# Minibinder on a DUF892 family protein: what each swap did at the interface

The target is a DUF892 family protein from Pseudomonadota, and the binder is a 63-residue minibinder. Everything below, structures and outcomes alike, comes from a structural model: plausible predictions that nobody has verified at the bench.

Target sequence: MEMTMQLSRTVKGQEEIFNLGHTLRPKYRQLLFCIGNGISFGELCSKHPKCVEIESMVNELLQTGFIQSLRNMTSAEPDTSAASAPATAAIAAPAQVAGSLDDAQAYAMEFIATLVGTKSPAYKQMSAVQDIAGFKALLPMCRKVIAAVASPHQAAEMETGALQRLGA

Starting binder sequence: NPSDRAQNAINRPFIGELDDVMELFRRRAAADSSEVVTEVLRMHIAGMQKLRDDIAEEIRRRQ

A model of the two together, with the target as the first chain:
């Protein structure tokens, strides 16, 4: 396992700790908590120098979907940076504005699901947004939630990316 | 048992770390006026409390 491999909890991992999933034994949940929202494998090892099975535990968490590598270590040619739109469903309000809202909303929901959890009131309210005015009114609260339980940097990243997708 | 002592040497500081984060989140919840922010913080504290309780049981079992 590469020491520079970046690790973070998935939605499943977040829910295991904070939404009372509790299917993992305590030592795995402990490691899952320590991985958090981003850490290199090398840094994780340095914080647990006496854990000789750490590589096998991390591999198990990867295989069972509780954590993910933020950077697939492919040496393949860079993906065509043609933005294949993620699945888009333009059933909302008319015009291209509805499509931009769908993209911004999906982006914000993914951040909230990963950093806060899908059972949180922030996720539920963001998922219920129906127009741009409602989205813009809610976004500061979602930013504040992410800052409170994750970090101000990640909250700003979510907000900036959501507004870019909206066109603001 | 040496293996048990080694594991508890990891687990005891980890409980301290959890207690510190839970206290920080409790202070944030007490200072915030948003019910949404406060509820999310309480949900996170509950998850950390459960993990803390399970690790504390592991410490007792290995003594």

The starting design sat on the target with two helices joined by a loop. On helix 1, the binder's F14 lay against the target's Q30, F33 and C34, with L18 also on F33. Further along, F25 touched the target's V149, and R28 hydrogen-bonded to the backbone of A148. In the loop, the binder's D32 formed a salt bridge with the target's K144.

Helix 2 carried more of the contact. V36, V37, V40 and L41 covered a largely greasy patch including the target's P121, V145 and V149, while H44 sat among F18, V116 and V149 and hydrogen-bonded to Q14. Towards the far end, M48 and L51 met the target's F33, D54 paired with R29, and I55 and E58 rested on P26. Each variant below changed one or two binder residues of the current lead.

## 1. F14I + L51V

If F14I + L51V were made, binding to the target would probably be badly compromised, so the starting design remained the current lead. F14 had been lying on the target's Q30, F33 and C34, and L51 on R29, Q30 and F33. With both swaps in, the model gave no placement it could trust, so there are no new contacts to read. Both new side chains are smaller than the old ones, which may have left F33 poorly covered. The pair doesn't show which swap mattered more.

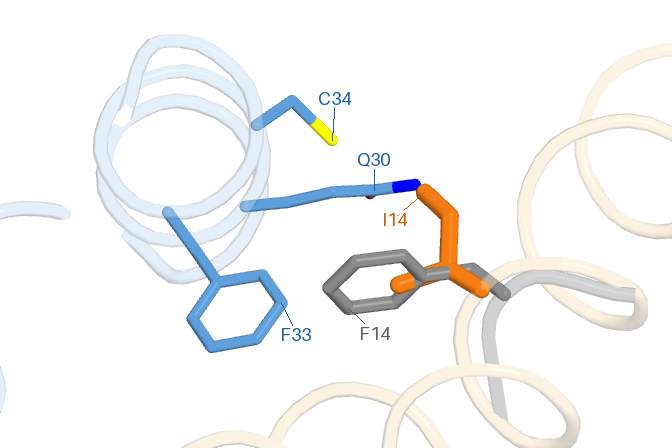
F14I on helix 1, laid onto the earlier design's pose, with the old side chain in gray, the new one in orange and the target's Q30, F33 and C34 in blue. Each close-up shows one of several predicted models, with close polar atoms joined by dashes; the description keeps to bonds found in a majority of the models.

## 2. F14H + V36S

Carrying F14H + V36S, the binder was predicted to attach to the target far less firmly, and the current lead didn't change. F14 had its contacts with the target's Q30, F33 and C34; V36 sat on P121, A122 and M141. Neither replacement could be placed reliably. Both swaps put a more polar side chain where a greasy one had been, a likely penalty in such surroundings, though the two effects can't be separated.

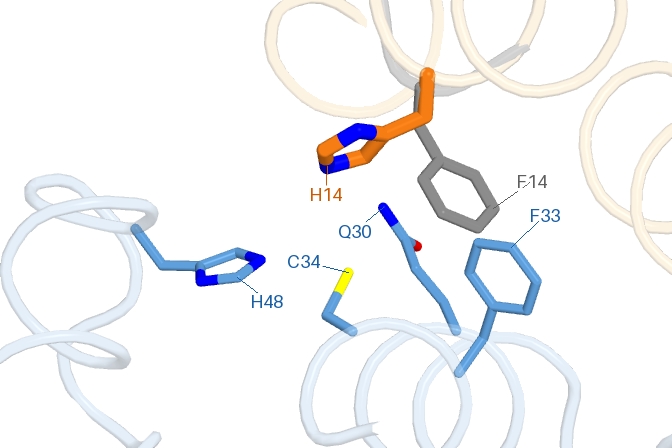
F14H, laid onto the earlier design's pose, with the target's Q30, F33, C34 and H48.

## 3. L51I

Following L51I, the modelled complex with the target was far less stable, and the swap was dropped. This one was made alone, so the predicted loss belongs to position 51. L51 had packed against the target's R29, Q30 and F33, whereas I51 had no dependable position. Leucine and isoleucine are equally greasy and equal in size, so the likeliest difference is shape: isoleucine branches closer to the backbone.

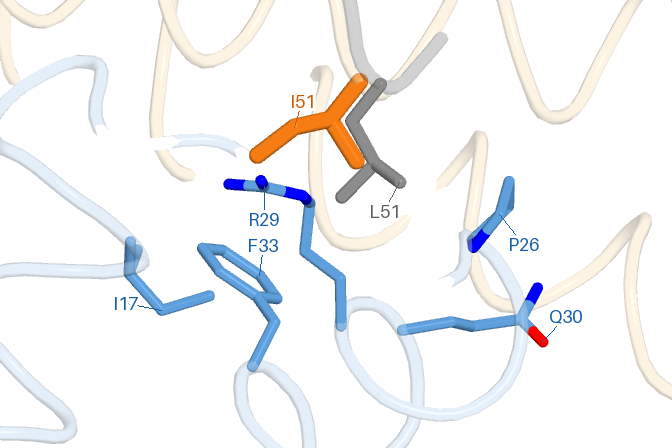
L51I on helix 2, with the target's I17, P26, R29, Q30 and F33.

## 4. I10Y + D32E

Entry type: variant. Change: I10Y + D32E. Verdict: predicted stabilizing for binding, by a plain margin, which made it the current lead. I10, near the start of helix 1, had made only marginal contact with the target's Q30 and K50. Y10 packed on the target's H48 instead. In the loop, E32 kept the salt bridge to K144 that D32 had made. The new contact came from the larger, aromatic tyrosine, so that is the more likely source of the gain, but the swaps weren't tested apart.

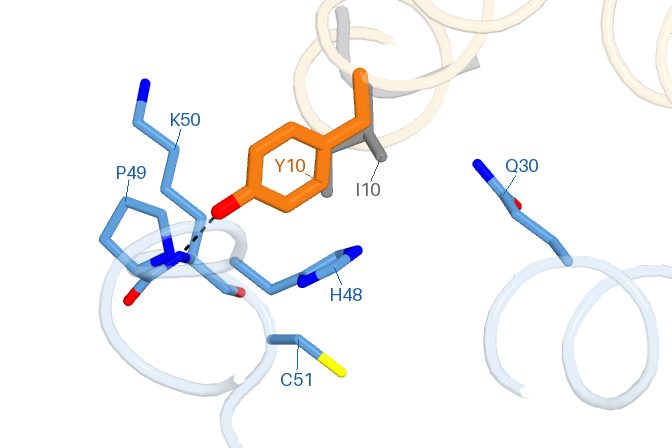
I10Y on helix 1, with the target's Q30, H48, P49, K50 and C51.

## 5. K50R

If K50R were made, binding to the target would probably be more or less untouched, and the current lead stayed put. The binder's K50 had rested on the target's H22; R50 gave that up for a faint touch on F18. Both side chains are long and positively charged. Since the contact disappeared without a predicted cost, it probably wasn't contributing much.

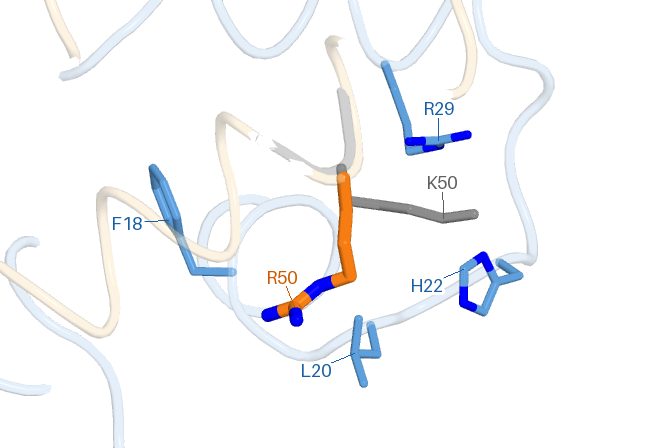
K50R on helix 2, with the target's F18, L20, H22 and R29.

## 6. L51M

Carrying L51M, again a lone swap, the binder was predicted to hold the target far less firmly, and it wasn't kept. M51 still reached the target's F33 and picked up I17, but lost R29 and Q30. The neighbouring D54 and I55 also came away from P26. Methionine is greasy and about as long as leucine, but thinner and more flexible, so it may fill this spot less well. Like L51I, this suggests that being greasy isn't enough here.

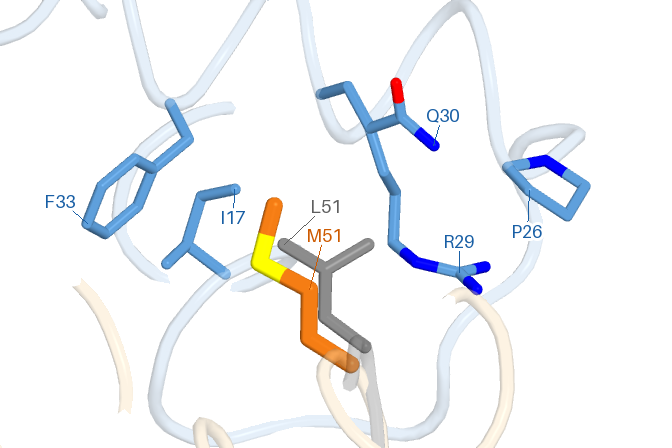
L51M on helix 2, with the target's I17, P26, R29, Q30 and F33.

## 7. R28Q + I55A

Following R28Q + I55A, the modelled complex was less stable, a plain loss, and the current lead carried on. R28 had hydrogen-bonded to the backbone of the target's A148; Q28 only grazed that residue. I55 had covered P26 and Q30, and A55 kept just a trace of Q30. Elsewhere, L41 lost A148 and V149 and L51 lost Q30, while F25 gained A148. Both new side chains are shorter, which probably explains the thinner contact, but the blame can't be divided.

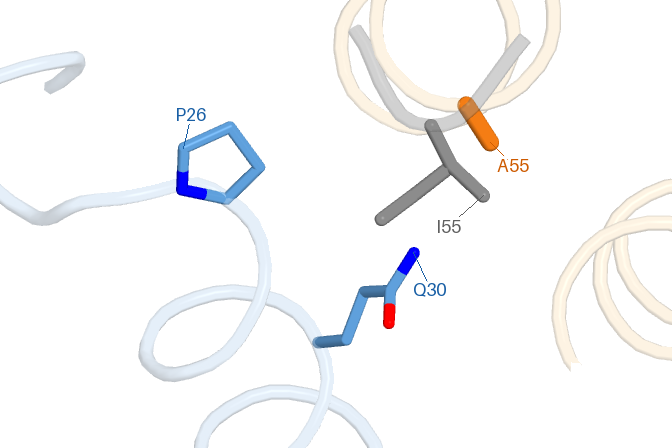
I55A on helix 2, with the target's P26 and Q30.

## 8. F25Y + I55V

Entry type: variant. Change: F25Y + I55V. Verdict: predicted stabilizing for binding, a plain improvement, and the new current lead. Y25 stayed packed on the target's V149 and added a hydrogen bond from its side chain to that residue's backbone. V55 held on to Q30 but no longer touched P26. Tyrosine is essentially phenylalanine with a hydroxyl, so the added bond is a reasonable explanation, though I55V could have contributed too.

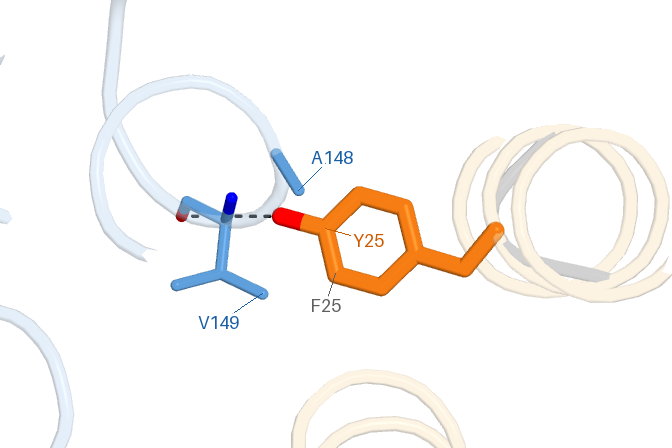
F25Y on helix 1, with the target's A148 and V149.

## 9. N11H

If N11H were made, binding to the target would probably be greatly improved, and this variant became the current lead. N11 had hydrogen-bonded to the target's Q30. H11 kept that bond and also packed on K27, plausibly because histidine's ring offers more surface.

The neighbouring Y10 shifted its contacts too. It gave up a hydrogen bond to the target's H48, but its side chain now bonded to the backbone of K27 and packed on that residue, while its own backbone bonded to Q30. V55 lost its contact with Q30. With only one swap made, the predicted gain belongs to N11H, including whatever it did through Y10.

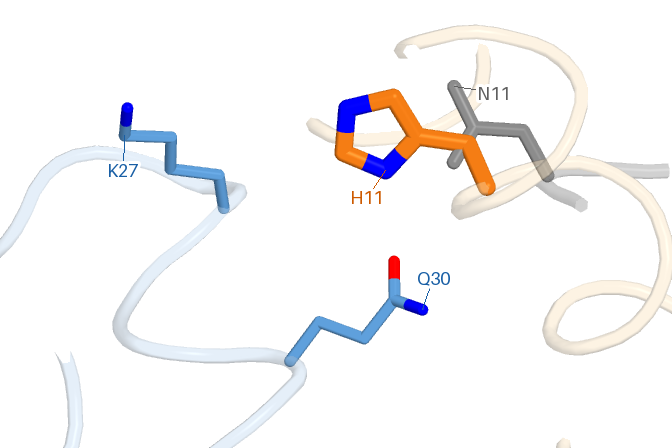
N11H on helix 1, with the target's K27 and Q30.

## 10. K50H

Carrying K50H, the binder was predicted to attach with about equal firmness, so the current lead was left as it was. K50 had packed on the target's H22; H50 did the same and added a hydrogen bond to it. That extra bond brought no predicted benefit, and the contacts don't say why. It does fit with K50R, where losing the H22 contact cost nothing noticeable.

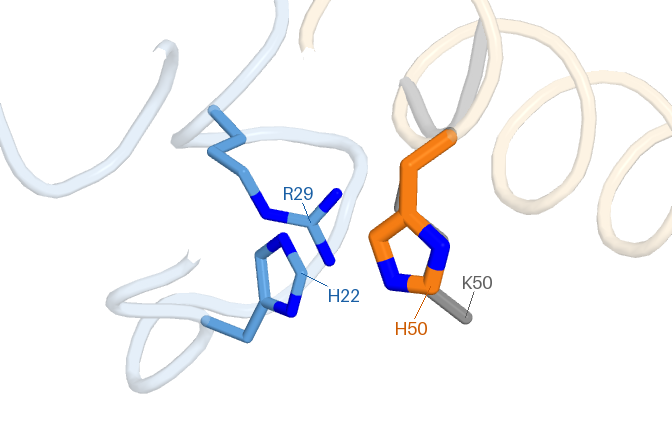
K50H on helix 2, with the target's H22 and R29.

## 11. Y10M + D54Q

Following Y10M + D54Q, the modelled complex was far less stable, and neither swap was retained. By now Y10 packed on the target's K27, Q30, H48 and C51, and its side chain bonded to the backbones of K27 and L31. M10 kept only the contact with C51 and the bond from its own backbone to Q30. Q54 still hydrogen-bonded to R29, but the salt bridge and the P26 contact were gone, and L51 lost Q30. Methionine has no hydroxyl and glutamine no charge, so both swaps probably hurt.

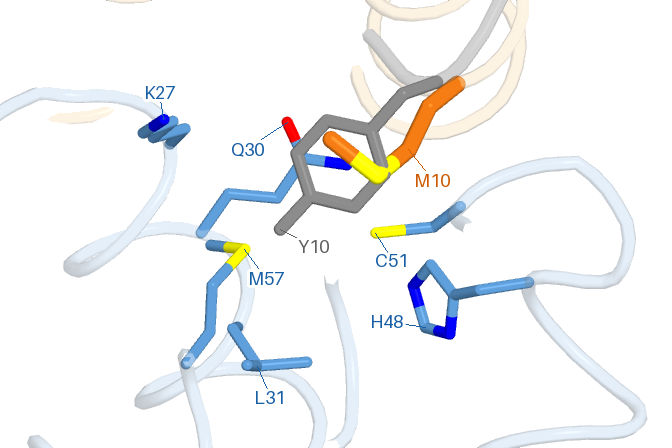
Y10M on helix 1, with the target's K27, Q30, L31, H48, C51 and M57.

## 12. H11D + Y25F

Entry type: variant. Change: H11D + Y25F. Verdict: predicted strongly destabilizing for binding, so the current lead held. D11 kept the hydrogen bond to the target's Q30 but lost K27. F25 still packed on V149, without the bond to its backbone. Y10 dropped its contacts with K27 and its backbone bond to Q30, and went back to bonding with H48. Aspartate is smaller than histidine and has no ring, which may be why the K27 contact failed. How much Y25F added is unknown.

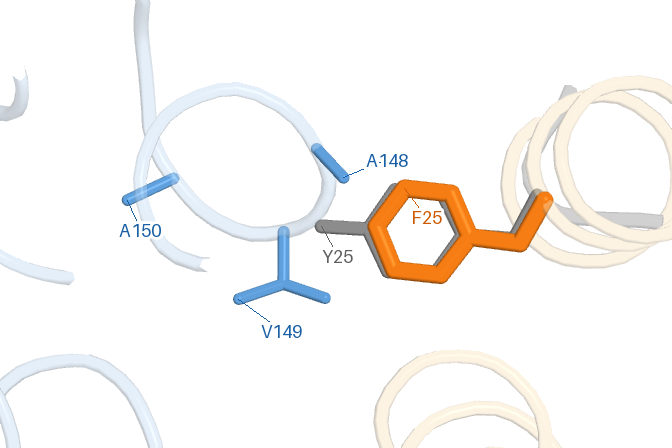
Y25F on helix 1, with the target's A148, V149 and A150.

## 13. H44P + E58K

If H44P + E58K were made, binding to the target would probably be severely compromised, and the current lead stood. H44 had packed on the target's F18, V116 and V149 and hydrogen-bonded to the backbone of V116, while E58 rested on P26. Neither new residue had a believable position. Proline tends to break helices, and position 44 lies within helix 2, so H44P is the natural suspect, but E58K wasn't tested separately.

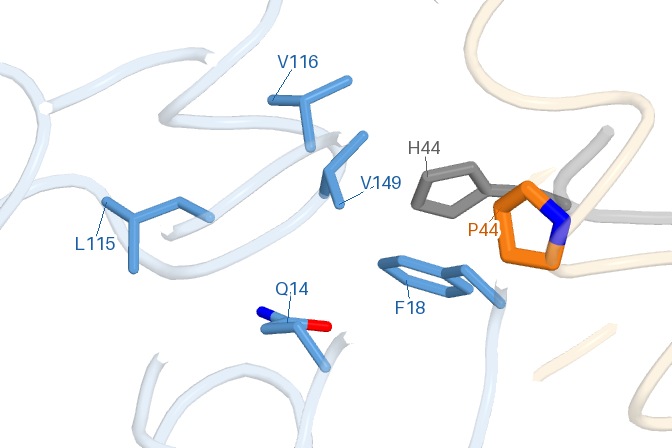
H44P on helix 2, with the target's Q14, F18, L115, V116 and V149.

## 14. Y10S + V40Y

Carrying Y10S + V40Y, the binder was predicted to grip the target far less firmly, and the variant was set aside. Y10 had its broad set of contacts around the target's K27, Q30 and H48, and V40 was tucked against V116, P121, V145 and V149. The model couldn't place either replacement with confidence. Serine is too small to replace what tyrosine covered, and tyrosine may be too bulky for valine's place; the pair leaves the split open.

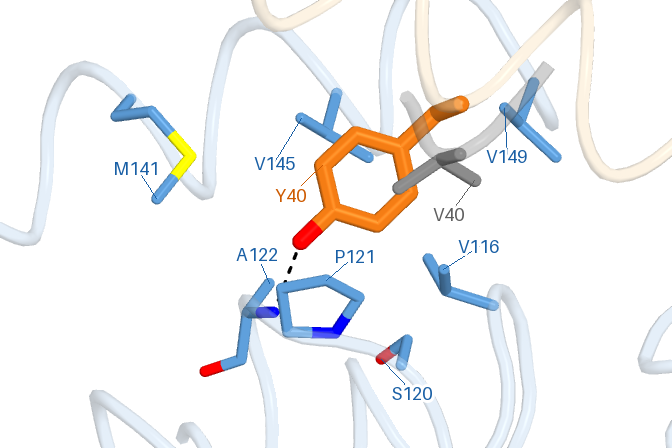
V40Y on helix 2, with the target's V116, S120, P121, A122, M141, V145 and V149.

## 15. Y10E + R28K

Following Y10E + R28K, the modelled complex was far less stable, and the current lead remained in place. E10 lost every contact Y10 had made and packed only on the target's K50. H11 came off K27, and E58 came off P26. K28, by contrast, kept the hydrogen bond to the backbone of A148 that R28 had made. That points to Y10E as the likelier problem, since glutamate has no aromatic ring to cover this patch.

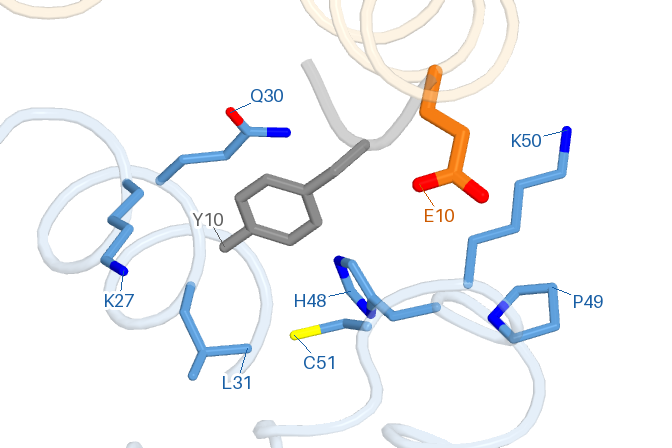
Y10E on helix 1, with the target's K27, Q30, L31, H48, P49, K50 and C51.

## 16. H44L + D54S

Entry type: variant. Change: H44L + D54S. Verdict: predicted destabilizing for binding, a plain loss, with the current lead unchanged. L44 still packed on the target's F18, V116 and V149 but lost the hydrogen bond to V116's backbone. S54 kept P26 and a hydrogen bond to R29, without the salt bridge. V36, V40 and L41 each lost a contact, M48 gained F18, and the binder's R62 ended up near the target's like-charged R25. Leucine can't make histidine's hydrogen bond, nor serine aspartate's salt bridge; either could account for the loss.

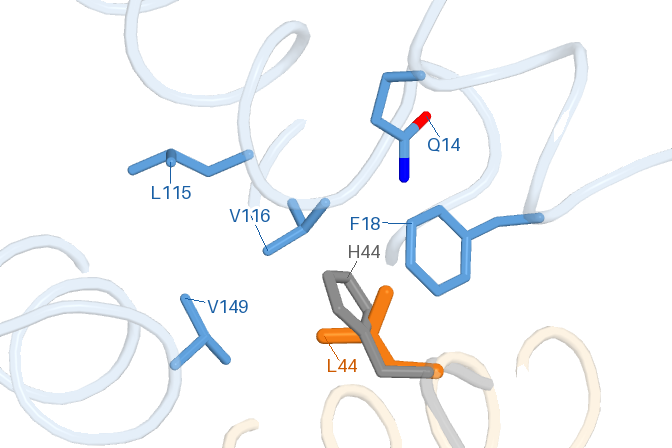
H44L on helix 2, with the target's Q14, F18, L115, V116 and V149.

## 17. F14E + L18I

If F14E + L18I were made, binding to the target would probably be heavily compromised, and the current lead was kept. E14 lost the packing on the target's Q30, F33 and C34, leaving only a bond from its own backbone to Q30. I18 stayed on F33. Y10 lost its K27 contacts and its backbone bond to Q30. There were gains, including a salt bridge from the binder's E17 to the target's K47, but they didn't make up for it. A charged side chain in F14's place is the likelier cause, as L18's contact survived.

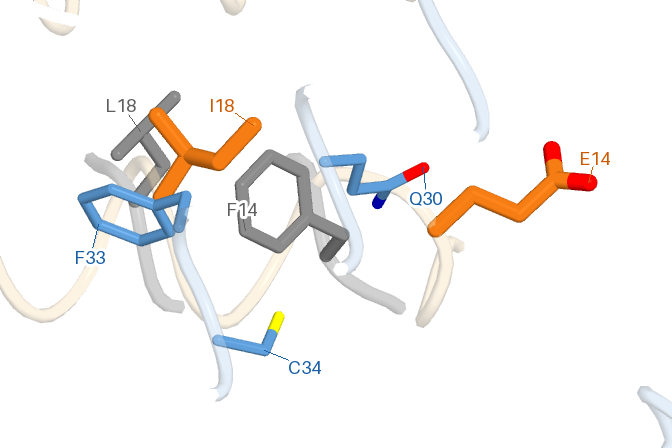
F14E and L18I on helix 1, with the target's Q30, F33 and C34.

## 18. M48L + K50R

Carrying M48L + K50R, the binder was predicted to attach less firmly, a plain loss, and the swaps weren't carried forward. L48 kept the target's F33 and added F18; R50 kept H22 and added a hydrogen bond to it. On paper the contacts improved, so they don't explain the result. K50R alone had been about neutral in an earlier lead, which shifts suspicion to M48L without proving it.

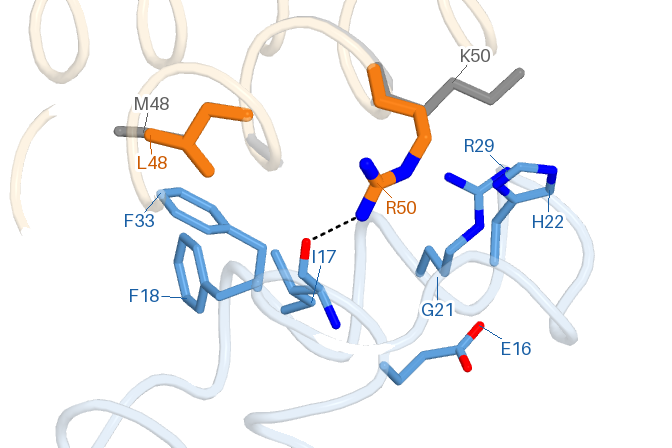
M48L and K50R on helix 2, with the target's E16, I17, F18, G21, H22, R29 and F33.

## Where it ended up

The best design overall was the N11H variant, which also carried I10Y, D32E, F25Y and I55V. It was predicted to bind far better than the starting design, with a confidently modelled interface.

Final binder sequence: NPSDRAQNAYHRPFIGELDDVMELYRRRAAAESSEVVTEVLRMHIAGMQKLRDDVAEEIRRRQ

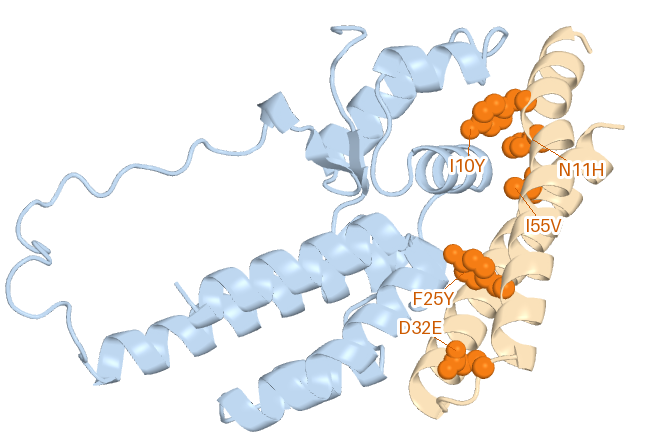
The whole final complex, with the target in pale blue, the binder in pale orange and the side chains that differ from the start as orange spheres.

## What this target wants from a binder

The predictions favor a ringed pair at the start of helix 1. Y10 and H11 work around the target's K27 and Q30, and N11H is the best-supported gain because it was made alone. Methionine, serine and glutamate at position 10 all went with large predicted losses, though always alongside a second swap. Position 14 looks similar: isoleucine, histidine and glutamate all appeared in much weaker pairs, so a large, greasy aromatic facing F33 seems the safe choice.

On helix 2, the clearest requirement is leucine at 51. Isoleucine and methionine each failed there alone, so shape seems to matter as well as greasiness. Keep histidine at 44, where it both packs and hydrogen-bonds, and avoid proline there. Small greasy residues at 36 and 40 suit their patch, and methionine at 48 looks worth keeping, but the evidence for all of these comes from paired swaps.

For polar contacts, the predictions favor an acid at 32 for the target's K144 and aspartate at 54 for R29, although neither was tested alone. Tyrosine at 25 can bond to V149's backbone while still packing on it. At 28, arginine and lysine both reached A148's backbone, and glutamine didn't.

Position 50 is forgiving: lysine, arginine and histidine came out about the same. Position 55 tolerated valine, while alanine appeared only in a weaker pair. The main things to avoid are charged or small polar side chains at 10 and 14, and judging a swap by its contact count alone, since K50H and M48L + K50R both added contacts without any predicted gain.